# Mutating a minibinder against a histidine kinase/HSP90-like ATPase domain

The target is a Bacteroidota protein containing a histidine kinase/HSP90-like ATPase domain. Its binding site spans several helices and a loop, mixing hydrophobic patches with charged side chains.

Target sequence: MKSYDVIINHKGNIDLAVIDSILLRLKNYIQDKQLDIVTRKRLYTLAVECLDNIYKHADNLEFHQDMFVEFPPRFIIEKIGEDYMIHTGNVIFEKNKEKITNKINKINSHDQNEINKLYKRALMHAEISDKGGAGLGLIVMARSTGQKIKYDFEKINDKFFYFAMQLTLKK

Starting 78-residue minibinder: MKEIIEKLKKLEKENKEEFKKVLKELLKILSKQKKKGEKSALSEEELEELLKVVDEFEWERGRLPRDIRYLIYFVKDE

All structures and binding effects here were computed, and confirming them would take experiments. Each mutant was built from and compared with the best design so far, called the reference. Mutations are always in the binder, and the residues they contact are the target's.

## Glycine 62 to proline, proline 65 to valine, aspartate 67 to proline, arginine 69 to isoleucine

Binder Arg69 lay against Val48 and formed salt bridges with Glu49 and Asp52. Gly62 grazed Tyr44, while Pro65 and Asp67 had no stable partners. Predicted binding was sharply reduced, and no reliable pose emerged. Isoleucine cannot pair with acids, and proline may also have distorted the binder's fourth helix.

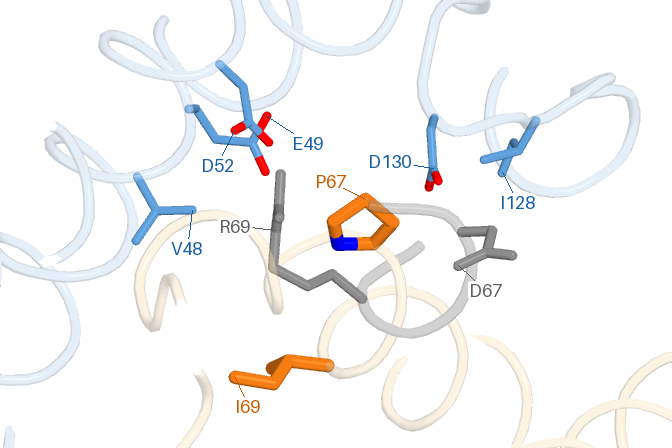
Arginine 69 to isoleucine and aspartate 67 to proline, overlaid on the reference pose near Glu49 and Asp52, with old side chains gray, new ones orange and target residues blue. In every panel, a dashed line is a polar contact in that particular model; some don't hold up in repeat predictions, and the text doesn't count them.

## Isoleucine 72 to alanine, phenylalanine 74 to leucine

Binder Phe74 rested on Leu123 and Met124, whereas Ile72 made no lasting contact. The pair was computed to be favorable and became the reference. Leu74 kept both partners, and binder Arg63 reached Val48. Smaller side chains may have let the helix settle better.

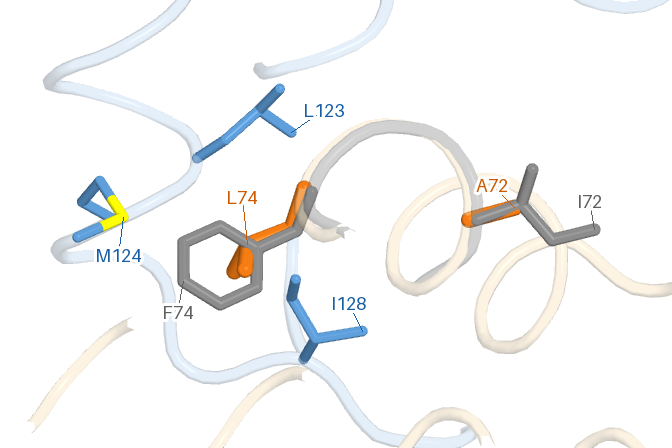
Phenylalanine 74 to leucine and isoleucine 72 to alanine, with Leu123 and Met124.

## Glutamate 58 to valine, lysine 76 to leucine, glutamate 78 to glutamine

Binder Glu58 brushed Tyr44, Glu78 brushed Lys120 and Arg143, and Lys76 had no steady partner. Predicted binding improved, so all three mutations were kept. Val58 packed against Tyr44, plausibly suiting the ring better than a charge had. Gln78 made a backbone hydrogen bond with Lys120, and binder Arg66 gained a salt bridge to Asp52.

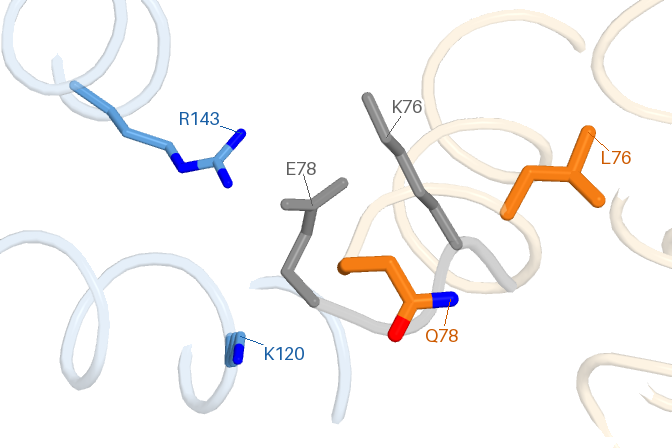
Glutamate 78 to glutamine and lysine 76 to leucine, with Lys120 and Arg143.

## Glycine 62 to phenylalanine, arginine 63 to lysine, arginine 69 to leucine, leucine 71 to isoleucine

Binder Arg63 paired with Asp20 and lay across Ile19, Leu23 and Val48. Arg69 bridged Glu49 and Asp52, Leu71 touched Ile128, and Gly62 skimmed Tyr44. The combination was computed to be strongly unfavorable and gave no dependable pose. Removing two charge-paired arginines was a likely cause.

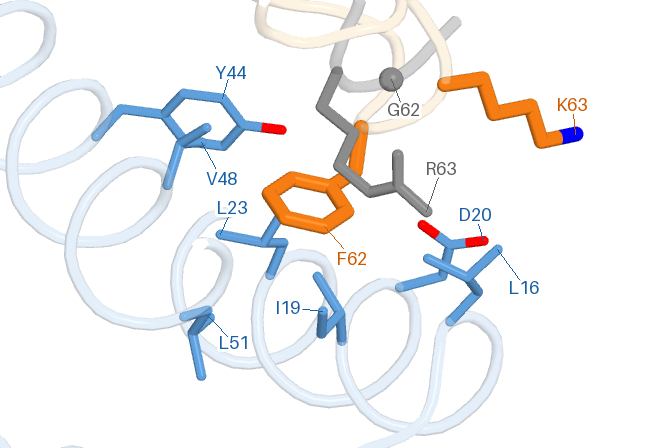
Arginine 63 to lysine and glycine 62 to phenylalanine, overlaid on the reference pose near Asp20, Leu23 and Tyr44.

## Valine 58 to phenylalanine, arginine 63 to phenylalanine, leucine 74 to phenylalanine

In the reference, Val58 met Tyr44, Arg63 paired with Asp20, and Leu74 covered Leu123 and Met124. Predicted binding was greatly reduced. Phe58 added Val48, Phe63 spread onto Leu16 and Asp52, and Phe74 kept the same partners. The extra packing apparently could not replace the Asp20 salt bridge.

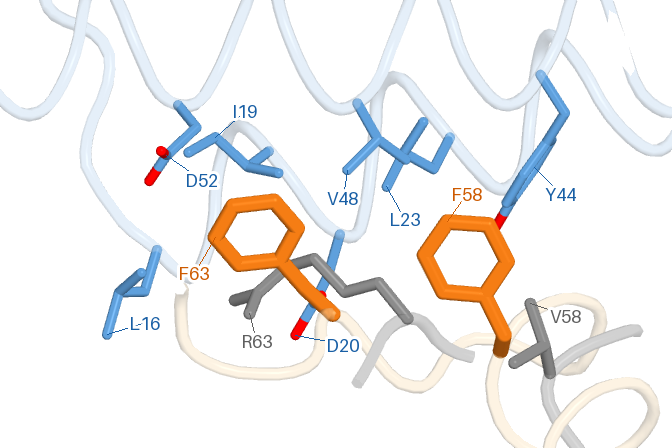
Arginine 63 and valine 58 to phenylalanine, with Leu16, Asp20, Tyr44 and Val48.

## Glutamate 60 to tyrosine, arginine 63 to lysine, tyrosine 70 to phenylalanine, leucine 74 to phenylalanine

Binder Tyr70 hydrogen-bonded to Glu49 and the Gly137 backbone. Glu60 grazed Lys27, Arg63 held Asp20, and Leu74 lay on Leu123 and Met124. This mutant was computed to be highly unfavorable. Phe70, lacking a hydroxyl, lost both hydrogen bonds, and Lys63 missed Asp20 despite its charge. Even conservative mutations removed polar links that probably mattered.

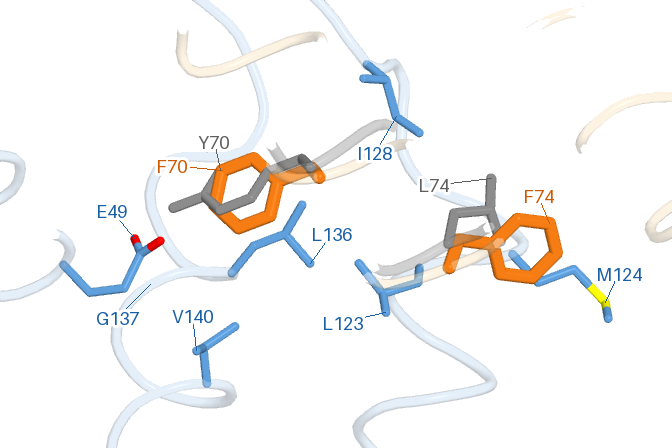
Tyrosine 70 and leucine 74 to phenylalanine, with Glu49, Leu123, Met124 and Gly137.

## Aspartate 55 to methionine, arginine 66 to glutamine, arginine 69 to lysine, leucine 74 to methionine

Binder Asp55 paired with Lys41, Arg66 with Asp52, and Arg69 with Glu49 and Asp52, while Leu74 touched Leu123 and Met124. Predicted binding fell steeply, leaving no trustworthy pose. Two charges were gone, and lysine may have been unable to span two acids as arginine's broad guanidinium group did.

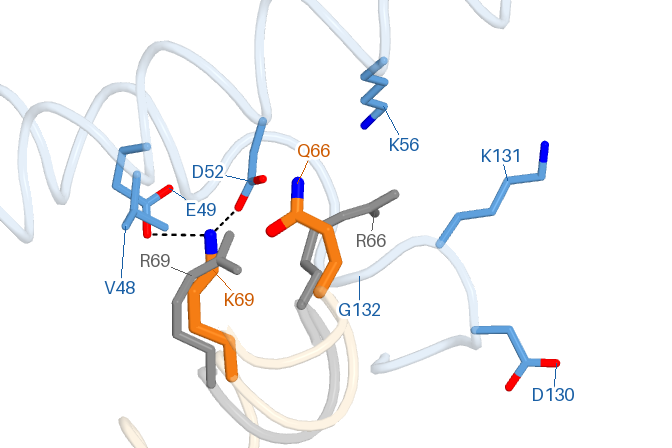
Arginine 66 to glutamine and arginine 69 to lysine, with Glu49, Asp52 and Asp130.

## Lysine 35 to isoleucine, glutamate 46 to aspartate, lysine 52 to glutamate, tryptophan 59 to methionine

Binder Lys35 contacted Met124 and the Ala126 backbone, and Trp59 lay against Lys27, Ile30, Gln31 and Arg40. Glu46 and Lys52 had no regular partners. The set was computed to be favorable and replaced the reference. Ile35 packed on Lys120 and Met124, Met59 on Lys27 and Tyr44, and binder Leu51 gained Ile37 and Lys41. The slimmer methionine may have let the third helix seat better, though no mutation was tested alone.

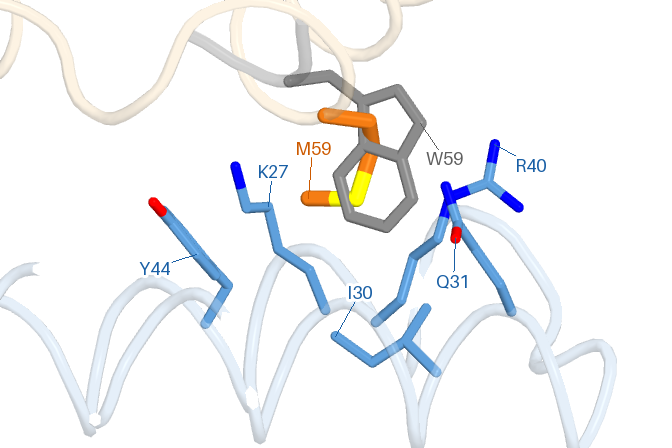
Tryptophan 59 to methionine, with Lys27, Ile30, Gln31, Arg40 and Tyr44.

## Aspartate 55 to asparagine, methionine 59 to phenylalanine, arginine 63 to glutamate, tyrosine 73 to lysine

Binder Tyr73 sat among Thr45, Tyr119 and Val140, hydrogen-bonding with Glu49 and Arg143. Asp55 now paired with Arg40, Met59 touched Lys27 and Tyr44, and Arg63 held Asp20. Predicted binding was much reduced. The pose shifted: Lys73 lost both hydrogen bonds, Phe59 left Tyr44, and both salt bridges vanished. Glu63 probably also repelled the nearby acids.

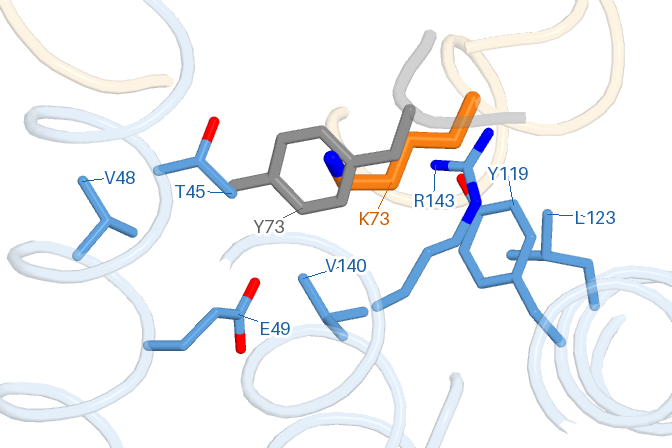
Tyrosine 73 to lysine, with Thr45, Glu49, Tyr119, Val140 and Arg143.

## Glutamate 52 to arginine, arginine 69 to lysine, tyrosine 73 to glutamine, aspartate 77 to serine

Binder Arg69 and Tyr73 both engaged Glu49, Asp77 paired with Lys41, and Glu52 grazed Ile37. The computed effect was severely unfavorable, with no credible pose. Altering two partners of Glu49 while removing an aromatic ring likely undermined the center of the interface.

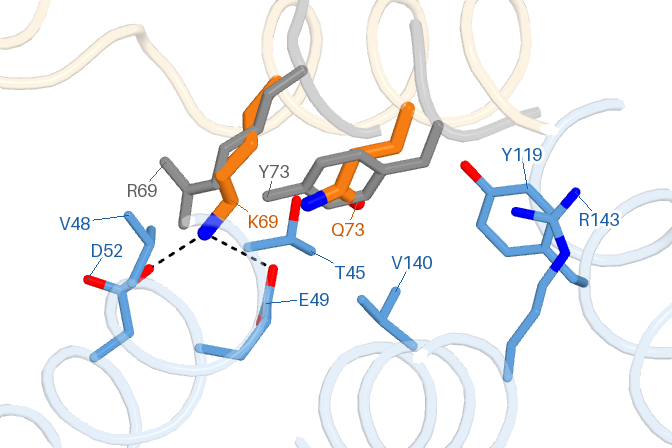
Tyrosine 73 to glutamine and arginine 69 to lysine, with Glu49, Asp52 and Tyr119.

## Leucine 51 to phenylalanine, valine 58 to isoleucine, methionine 59 to tryptophan, alanine 72 to valine

Binder Leu51 packed against Ile37 and Lys41, Val58 and Met59 shared Tyr44, and Ala72 had no consistent contact. Predicted binding was reduced. Trp59 recovered its earlier partners and Ile58 kept Tyr44, but the pose moved and Phe51 only skimmed Lys41. The added bulk may have displaced the third helix.

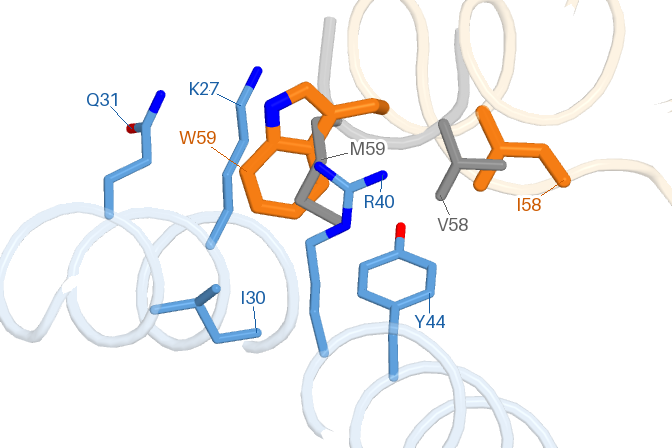
Methionine 59 to tryptophan and valine 58 to isoleucine, with Lys27, Arg40 and Tyr44.

## Methionine 59 to tyrosine, arginine 66 to methionine, arginine 69 to methionine, leucine 74 to isoleucine

Binder Arg66 and Arg69 both paired with Asp52. Met59 met Lys27 and Tyr44, and Leu74 now lay on Tyr119, Lys120 and Leu123. These mutations were computed to be very unfavorable, and no convincing pose formed. Methionine offers length without charge, which presumably left the acidic patch unsatisfied.

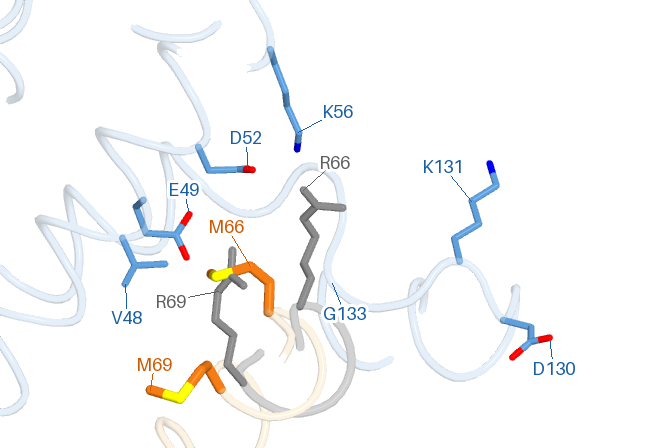
Arginines 66 and 69 to methionine, with Glu49, Asp52 and Asp130.

## Leucine 71 to tryptophan, aspartate 77 to serine

Binder Leu71 touched Leu123, and Asp77 formed a salt bridge with Lys41. A large reduction in predicted binding followed. Trp71 stayed on Leu123, Ser77 merely brushed Arg143, and binder Leu51 and Asp55 left Ile37. The lost charge pair, the larger ring or both could have been responsible.

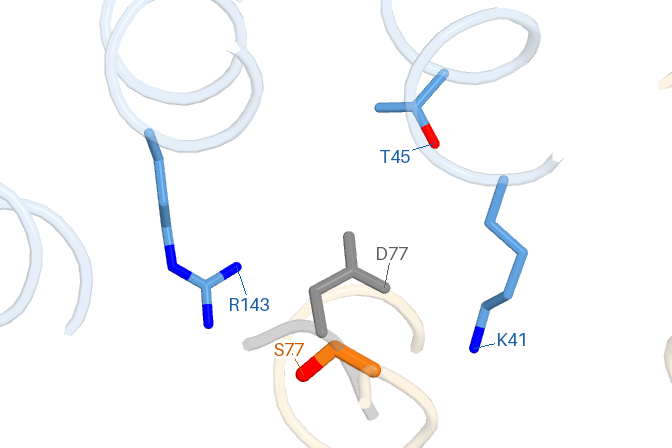
Aspartate 77 to serine, with Lys41, Thr45 and Arg143.

## Arginine 66 to asparagine, leucine 74 to glutamine

Binder Arg66 reached Asp52 and the Asp130 backbone, while Leu74 covered Tyr119, Lys120 and Leu123. Predicted binding dropped substantially. Asn66 hydrogen-bonded to the backbone of Ser129 and Asp130 but lost the salt bridge, and Gln74 retained only Leu123. One added hydrogen bond seemingly could not offset the lost charge and hydrophobic packing.

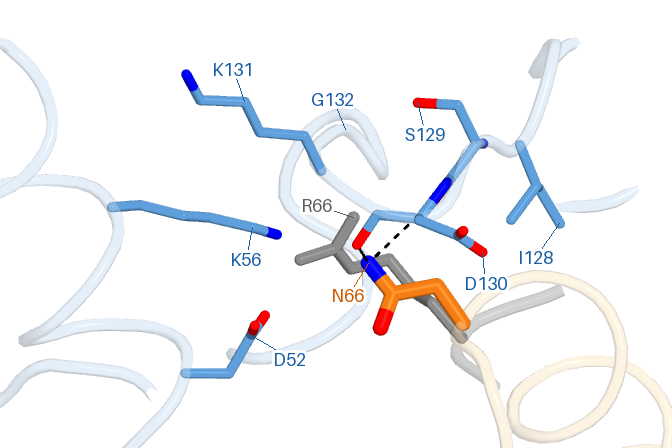
Arginine 66 to asparagine, with Asp52, Ser129 and Asp130.

## Leucine 51 to isoleucine, glutamate 52 to leucine

Binder Leu51 rested on Ile37 and Lys41, and Glu52 lightly touched Ile37. The pair was computed to be unfavorable. Ile51 only grazed Lys41, and Leu52 found no stable partner. Isoleucine branches closer to the backbone and may have fitted this patch less well than leucine.

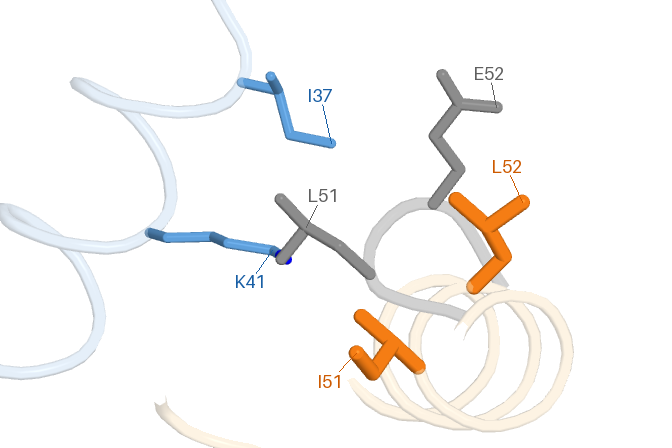
Leucine 51 to isoleucine and glutamate 52 to leucine, with Ile37 and Lys41.

## Glutamate 52 to arginine, methionine 59 to glutamate, arginine 66 to tyrosine, tyrosine 73 to phenylalanine

Binder Tyr73 hydrogen-bonded to Glu49, Arg66 paired with Asp52, Met59 lay on Lys27 and Tyr44, and Glu52 brushed Ile37. Predicted binding was heavily reduced, without a reliable pose. Losing both a hydroxyl and a positive charge probably weakened the hold on the acidic patch.

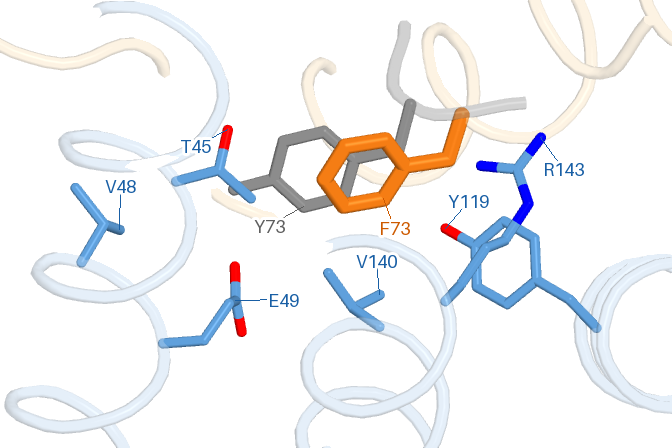
Tyrosine 73 to phenylalanine, overlaid on the reference pose near Glu49, Tyr119 and Val140.

## What this target wants from a binder

The best design combined the three retained sets of mutations: Ala72 and Leu74; Val58, Leu76 and Gln78; and Ile35, Asp46, Glu52 and Met59. Its predicted binding was greatly improved over the start, with a confidently modelled interface.

Final sequence: MKEIIEKLKKLEKENKEEFKKVLKELLKILSKQKIKGEKSALSEEDLEELLEVVDEFVMERGRLPRDIRYLAYLVLDQ

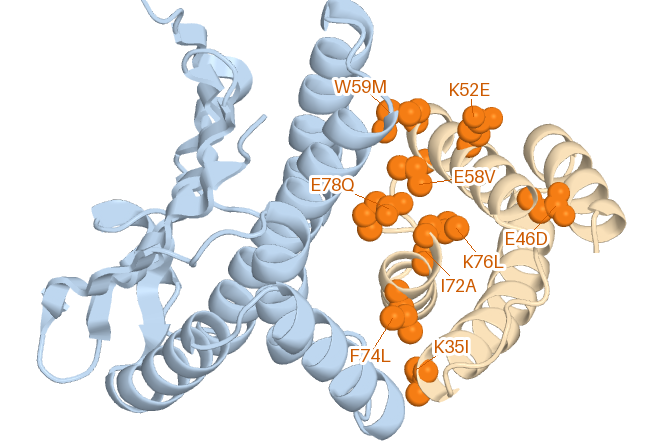
The final complex, with the target pale blue, the binder pale orange and side chains that differ from the start as orange spheres.

The predictions favored binder arginines at 63, 66 and 69, facing the target's Asp20, Glu49 and Asp52. They also favored tyrosines at 70 and 73, which combined ring packing with hydrogen bonds to Glu49. Binder Asp55 and Asp77 complemented the target's Arg40 and Lys41.

Around this polar core, medium-sized nonpolar side chains were preferred: Ile35 and Leu74 on the target helix bearing Lys120 to Met124, Leu51 on Ile37, and Val58 and Met59 on Tyr44.

Because mutations came in groups, these preferences remain inferences. The predictions argued against replacing the arginines, even with lysine, removing the tyrosine hydroxyls or neutralizing the aspartates. They also disfavored large aromatic rings at binder positions 51, 58, 59, 71 and 74, even when those rings added contacts.